User: A phenylalanine set among arginines marks a helix on this target, carbamoyl-phosphate synthase (glutamine-hydrolyzing) from Eubacteriales, possibly just one domain of it. I have the target and a helical minibinder of 63 residues.

Target: MGIAKTFPDALYKGIIATGIKLPKKGGAILMTVRDTDKPELIQLAEEFEKLGFELYATGKTANMLNNQGIATNAVKKIGEGEPNLLDLIESGKISLIINTPTKGRKPERDGFKIRRKAVEMSIPCLTSLDTARAVLECIKLGKNEKDLGVLDLSVFNN

Starting binder: DHQMRINLVMFIIDDYQDLKDNGADPEFLKEMEELGLILSQAPDVKKAAKEMFDFIEKYLDKQ

Predicted structure:
């Protein structure tokens, strides 16, 4: 589509040229992913933990990761009382958010609220595990934000 | 400043795709794309972010 070609292409060129802010090692990562992504997340979370990142996740995700021996702090979802994941993001503790939205038949408000808060707090928020893998690989190679400017999305399968 | 602009651009791309994948109205998506191109380059990135957030939230409130 001409509109999709114009819109994503223009914005992607801006992202590639300026890079994504890499979290420093030893920082904290918040993960809230849909159920179908949970198995793939195990591998990513293990690698982030080995690099020294502190991990936070919502209930079922945190339980799954802890059952796999991956130390993960549980955090409440929006609407499950306080403190919840928005309070955690607002605290300034989180340096990277991985939020994969639930696919359904209508837009989801919780995902919007999370991504909005991330922009307000200047925290990178990744919405696919492919992007999270690319960030992880860049961290493992010792790259910084400027080096990410040459990383295109071609490292993702699809 | 600069980091916030990068984050805003990422937000616009990601939320556009999420809304599209979850069946948002084509007319809304077209308006969002047009506004997103303008706001991604606006000189006041904090104001631009708020405008985009309000635009999306108003749509979600109607759903």
């Amino acid at each position: 589509m001409g509109i999709a070609k114009t819109f994503p292409d223009a914005l992607y060129k801006g992202i590639i040229a300026t890079g994504i802010k890499l979290p420093k090692k030893g920082g904290a990562i918040l993960m809230t992913v849909r159920d179908t992504d949970k198995p793939e997340l195990i591998q990513l979370a293990e690698e982030f933990e080995k690099l020294g990142f502190e991990l936070y996740a919502t209930g079922k995700t945190a339980n799954m990761l802890n059952n796999q021996g991956i130390a993960t702090n549980a955090v409440k979802k929006i609407g499950e009382g306080e403190p919840n994941l928005l309070d955690l993001i607002e605290s300034g503790k989180i340096s990277l958010i991985i939020n994969t939205p639930t696919k359904g038949r209508k837009p989801e408000r919780d995902g919007f609220k999370i991504r909005r808060k991330a922009v307000e707090m200047s925290i990178p928020c990744l919405t696919s595990l492919d992007t999270a893998r690319a960030v992880l690989e860049c961290i493992k190679l010792g790259k910084n934000e400027k080096d990410l400017g040459v990383l295109d999305l071609s490292v993702f399968n699809n | 400043d600069h980091q916030m602009r990068i984050n805003l651009v990422m937000f616009i791309i990601d939320d556009y795709q999420d809304l599209k994948d979850n069946g948002a109205d084509p007319e809304f998506l077209k308006e969002m794309e047009e506004l997103g191109l303008i706001l991604s380059q606006a000189p006041d990135v904090k104001k631009a972010a708020k405008e985009m957030f309000d635009f999306i939230e108003k749509y979600l409130d109607k759903q």

How does the binder sit?

Reply: Its first and third helices meet the target helix bearing that phenylalanine, F112, along with R115, R116 and V119. The first helix also reaches nearby loops and the target's Y12 and I15. All structures and outcomes here are computed by structure prediction, with nothing measured in an assay. Each trial mutates the working design, meaning the best binder so far.

User: What does F53I/D61P do in the binder's third helix?

Reply: F53 lies against the target's R116, V119 and E120, and D61 forms a salt bridge with its R109. The double mutant is a poorer predicted binder and is dropped. It has no reliable pose. Losing the ring, losing the charge or straining the helix with proline could each be responsible.

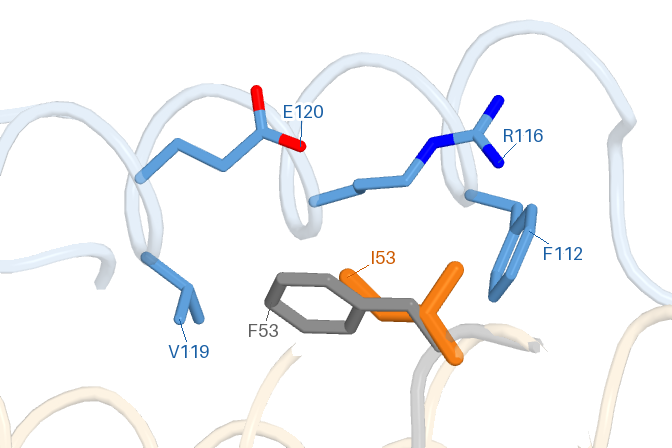
F53I near the target's F112, R116, V119 and E120, with the old side chain gray, the new one orange and target residues blue. Only one of the repeated predictions is pictured each time, with dashes for its possible hydrogen bonds; the text counts only contacts that most of the models share.

User: And D21Q/F53Y?

Reply: D21, in the first helix, only grazes the target's G104, while F53 rests on R116, V119 and E120. This pair is expected to reduce affinity sharply, so the start remains the working design. The binder cannot be placed with confidence. Tyrosine's hydroxyl may fit badly in a packed spot, but the two mutations are not separated.

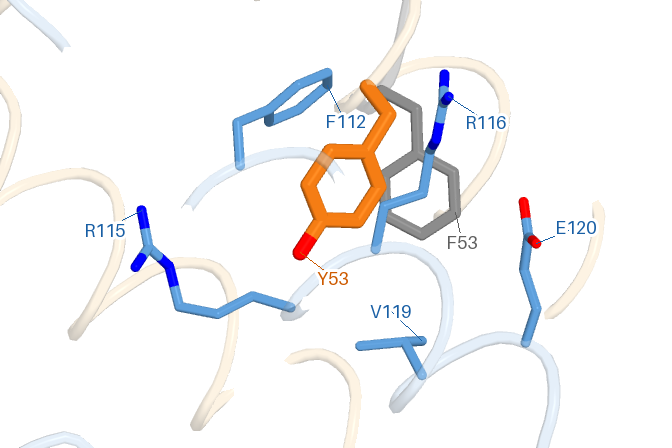
F53Y, with the variant laid onto the earlier design's pose, near the target's F112, R115, R116, V119 and E120.

User: What about L37M, in the second helix?

Reply: L37 packs against the target's F7. Predicted affinity stays about the same, and leucine is retained. Methionine makes no lasting contact with the target, which suggests that this one contributes little.

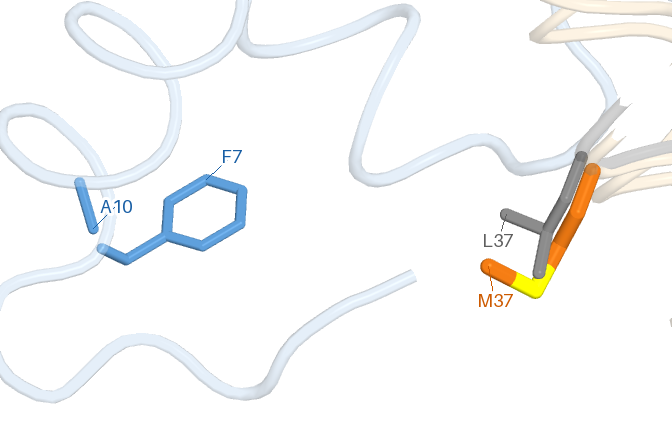
L37M beside the target's F7 and A10.

User: How does M4S/D15W fare?

Reply: Both sit in the first helix, M4 touching the target's V119 and D15 packing and pairing its charge with R115. The result is a poorer predicted binder, which is set aside. No dependable pose emerges. Serine offers less nonpolar surface and tryptophan puts bulk where a salt bridge was, so either could cost something.

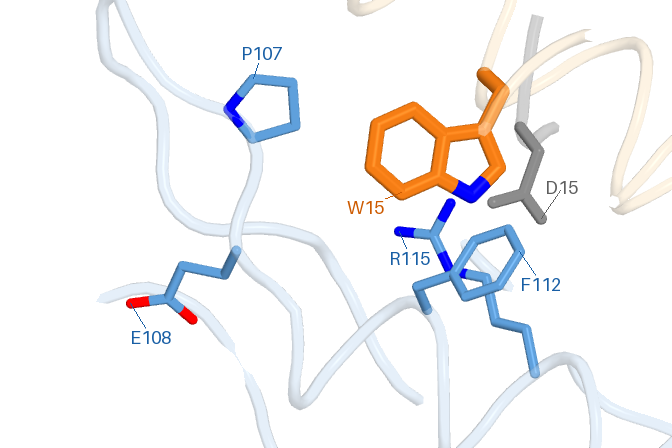
D15W near the target's P107, E108, F112 and R115.

User: What happens with F11R?

Reply: The binder's F11 nestles among the target's F112, R115, R116 and V119. Arginine is expected to reduce affinity greatly and is rejected. The pose becomes uncertain, probably because a positive charge replaces a nonpolar ring right beside two target arginines.

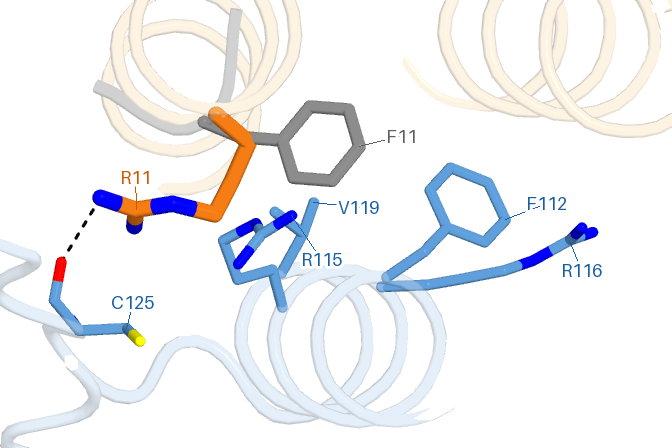
F11R among the target's F112, R115, R116, V119 and C125.

User: And I6N, nearer the start of that helix?

Reply: I6 leans on the target's G19. The variant is neither a better nor a poorer predicted binder to any clear degree, so isoleucine stays. Asparagine hydrogen-bonds to the target's T18, which may offset the lost packing.

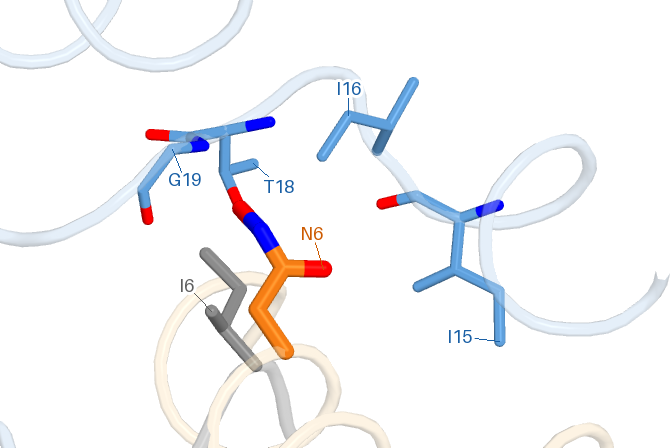
I6N near the target's I15, I16, T18 and G19.

User: What does N7H do next door?

Reply: N7 contacts the target's V119. Histidine is expected to enhance affinity, and this variant becomes the working design. The ring keeps V119 and also reaches S122, I123 and P124 in the target loop beyond. Its broader, flat surface probably covers a patch that asparagine leaves open.

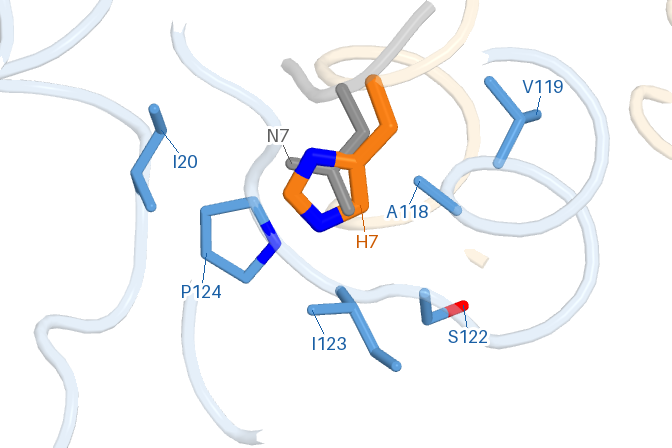
N7H with the target's V119, S122, I123 and P124.

User: With H7 in place, how about F11L?

Reply: F11 still touches the target's F112, R115, R116 and V119. Leucine makes a poorer predicted binder and is not kept. It holds R115 and V119 but loses F112 and R116. Other contacts shift too: the binder's D15 and L19 move against F112, while its I56 comes off. Being nonpolar seems insufficient here without the ring's reach.

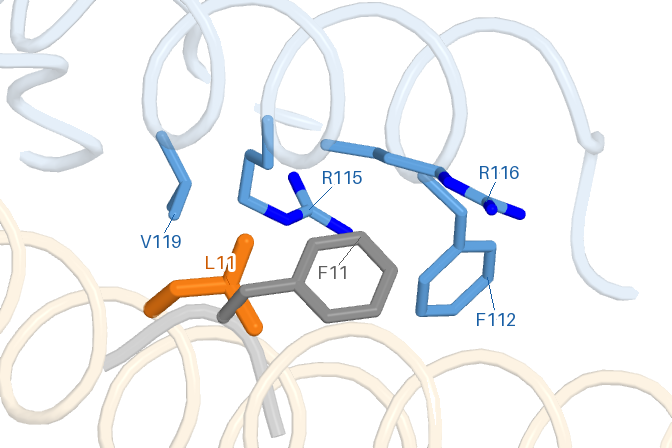
F11L beside the target's F112, R115, R116 and V119.

User: What comes of Y16A?

Reply: Y16, in the first helix, has no consistent contact with the target. The alanine variant is a better predicted binder and takes over as the working design. Alanine has no such contact either. Elsewhere, the binder's D18 gains packing on R115 and its F53 on F112, while its N22 and L60 leave the target's P107. Alanine favors helices and might let the binder settle differently, but the contacts give no clear explanation.

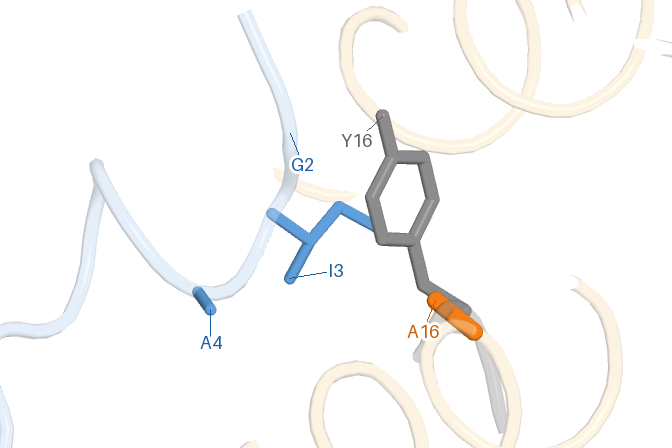
Y16A with the target's G2, I3 and A4.

User: And Y59L, in the third helix?

Reply: Y59 just brushes the target's P107. Expected affinity falls steeply, so tyrosine stays. The variant has no trustworthy pose. So faint a contact cannot account for that, and the tyrosine may instead support the binder's own fold.

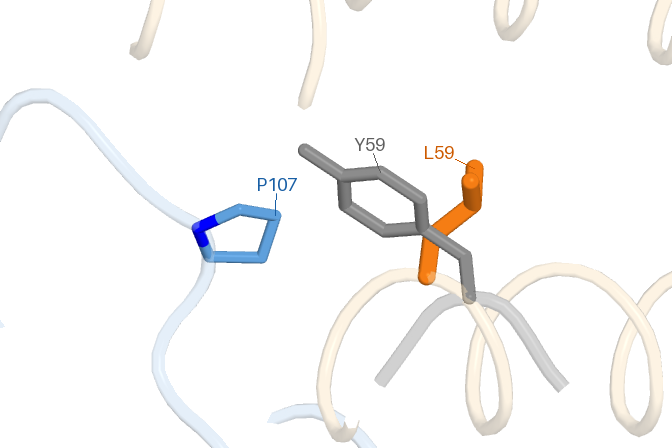
Y59L near the target's P107.

User: What about L8F/D15T?

Reply: In the first helix, L8 skims the target's V119 and D15 is salt-bridged to R115. Together the mutations make a much better predicted binder, and both enter the working design. F8 still only skims V119, while T15 hydrogen-bonds to R115. The binder's L60 gains the target's E108, and its Q63 gains a backbone hydrogen bond with R105, though D18's packing on R115 and F53's on F112 disappear. Threonine may satisfy R115 with less negative charge near E108, or F8 may firm up the binder. Neither can be credited alone.

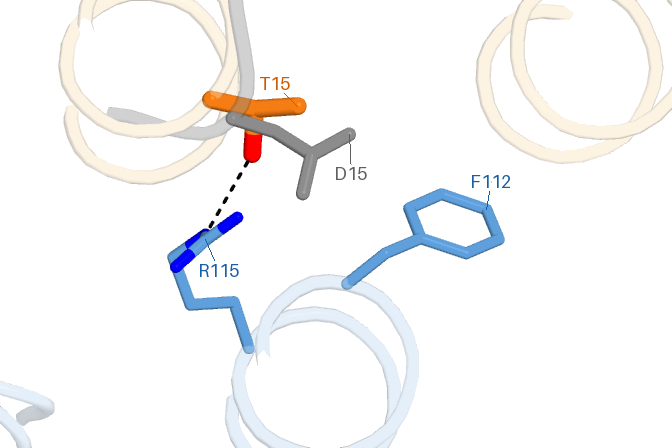
D15T beside the target's F112 and R115.

User: How does L19E/E57R turn out?

Reply: L19, in the first helix, now rests on the target's E108. E57, in the third, packs on F112 and forms a salt bridge with R116. The pair is expected to reduce affinity by a wide margin and is discarded. E19 finds a salt bridge with the target's R109, but R57 puts a positive charge close to R116, and the binder's N22 and L60 lose hold of E108. Repulsion and lost packing plausibly outweigh the new bridge, though each mutation's share is unknown.

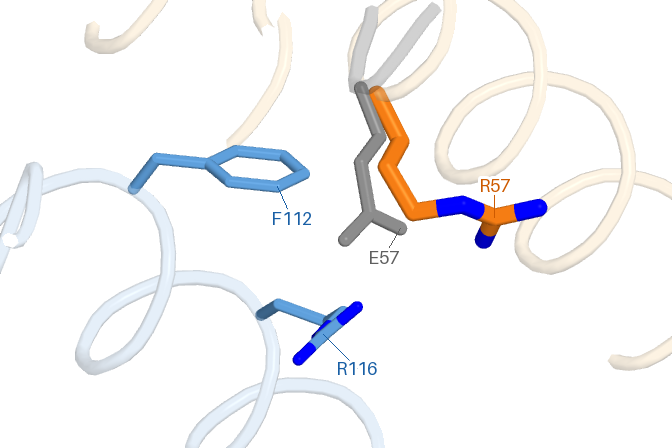
E57R near the target's F112 and R116.

User: What does F11M give?

Reply: F11 spans the target's F112, R115, R116 and V119 as before. With methionine the design is a poorer predicted binder, so phenylalanine remains. Like leucine, methionine keeps only R115 and V119. The binder's F53 picks up F112 as its E57 loses it. All the replacements tried at position 11 point to a broad aromatic ring as the best fit between F112 and the arginine stems.

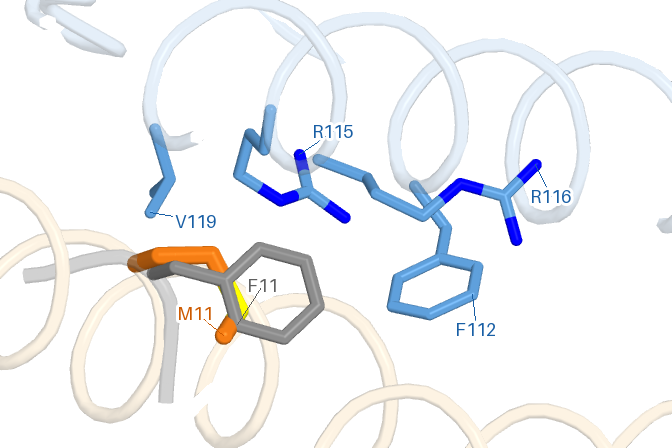
F11M among the target's F112, R115, R116 and V119.

User: And M10F/F53L?

Reply: M10, in the first helix, packs against the target's Y12 and I20, and F53 against R116, V119 and E120. A large loss of affinity is predicted, and neither mutation is carried forward. There is no credible pose to inspect. A rigid ring might crowd the space that methionine bends into, or leucine might cover less than F53 does.

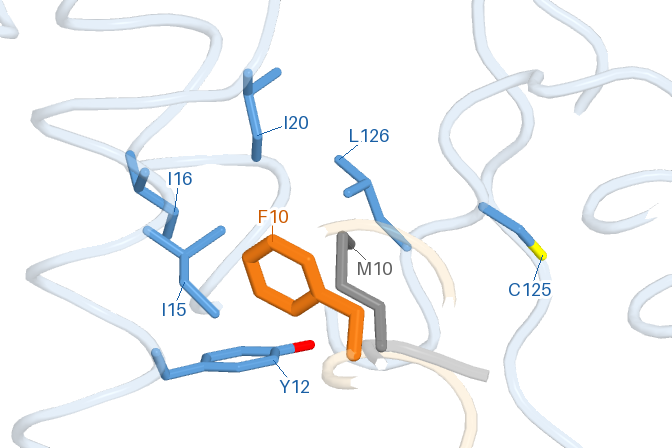
M10F near the target's Y12, I15, I16, I20, C125 and L126.

User: What is the effect of D21S?

Reply: D21 now makes only glancing contact with the target's K103. Expected affinity is essentially unchanged, as is the working design. Serine touches K103 just as lightly, and the binder's D14 loses a hydrogen bond to the target's Y12 at no evident cost. The charge at position 21 appears dispensable.

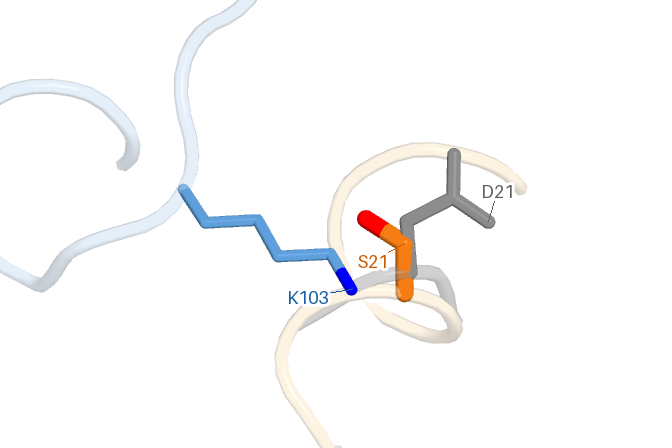
D21S beside the target's K103.

User: How about M10I/D18R?

Reply: M10 sits on the target's Y12 and I20. D18, further along the first helix, packs on P101 and forms a salt bridge with R115, though it is also near the like-charged E108. This combination is expected to reduce affinity and is left behind. I10 touches the target's I16 instead of Y12 and I20. R18 packs on P101 and R115 without the salt bridge, and the binder's N22 loses its hydrogen bond to the G104 backbone. Either the altered packing or the charge reversal could explain the decline.

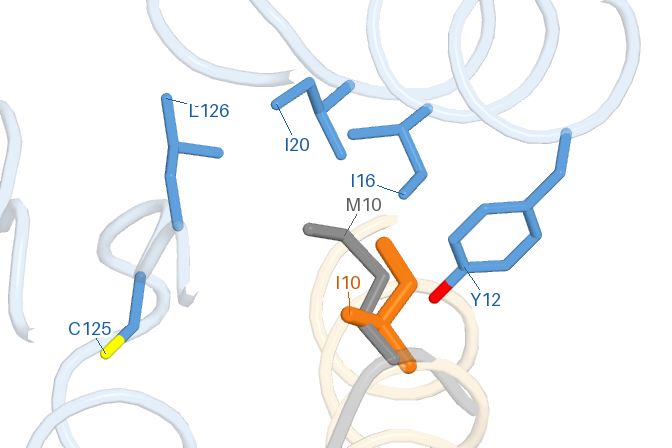
M10I near the target's Y12, I16, I20, C125 and L126.

User: And F8Y/Q63M?

Reply: F8 lightly touches the target's V119, and Q63, at the binder's tail, makes a backbone hydrogen bond with R105. This variant is a poorer predicted binder and is not adopted. Both contacts persist with the new residues, so the interface leaves the loss unexplained.

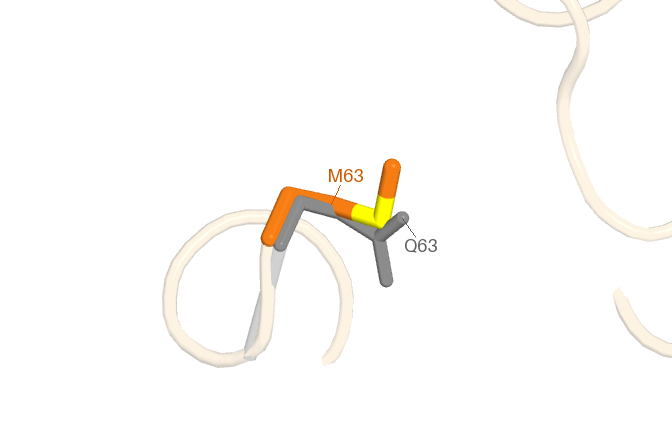
Q63M, with no target residue close enough to be drawn.

User: Which design is best overall?

Reply: The one carrying N7H/L8F/D15T/Y16A. It is a much better predicted binder than the start, and its interface is modelled with confidence.

Final binder: DHQMRIHFVMFIIDTAQDLKDNGADPEFLKEMEELGLILSQAPDVKKAAKEMFDFIEKYLDKQ

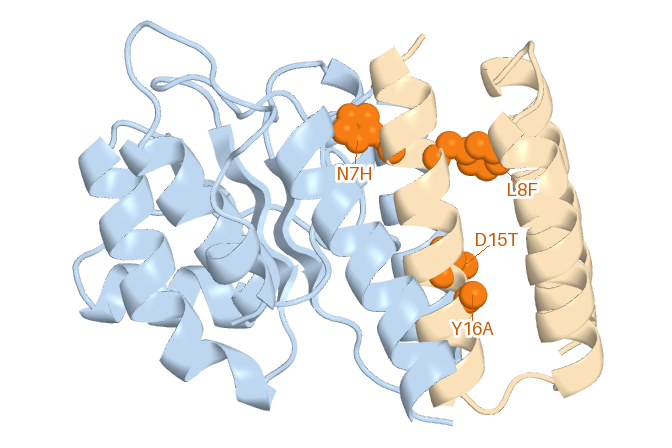
The whole final complex, with the target pale blue, the binder pale orange and side chains that differ from the start as orange spheres.

User: So what does this target want from a binder?

Reply: The predictions favor phenylalanine at binder position 11, against the target's F112, R115, R116 and V119, and histidine at 7, reaching from V119 into the S122 to P124 loop. They also favor keeping F53 on V119 and the flexible M10 on Y12 and I20, although those two are only ever changed alongside other mutations.

Around this core, the favored design meets the target's arginines with acidic or hydrogen-bonding side chains: the binder's T15 and D18 at R115, E57 at R116 and D61 at R109. That evidence also comes from paired mutations, and T15's gain is shared with F8. Away from the main contacts, the predictions prefer alanine to tyrosine at binder position 16 and tyrosine to leucine at 59, while positions 6, 21 and 37 tolerate the mutations tried singly.

What they disfavor is giving up the ring at 11, removing Y59 merely because it looks peripheral, and placing positive charge beside the target's R115 and R116.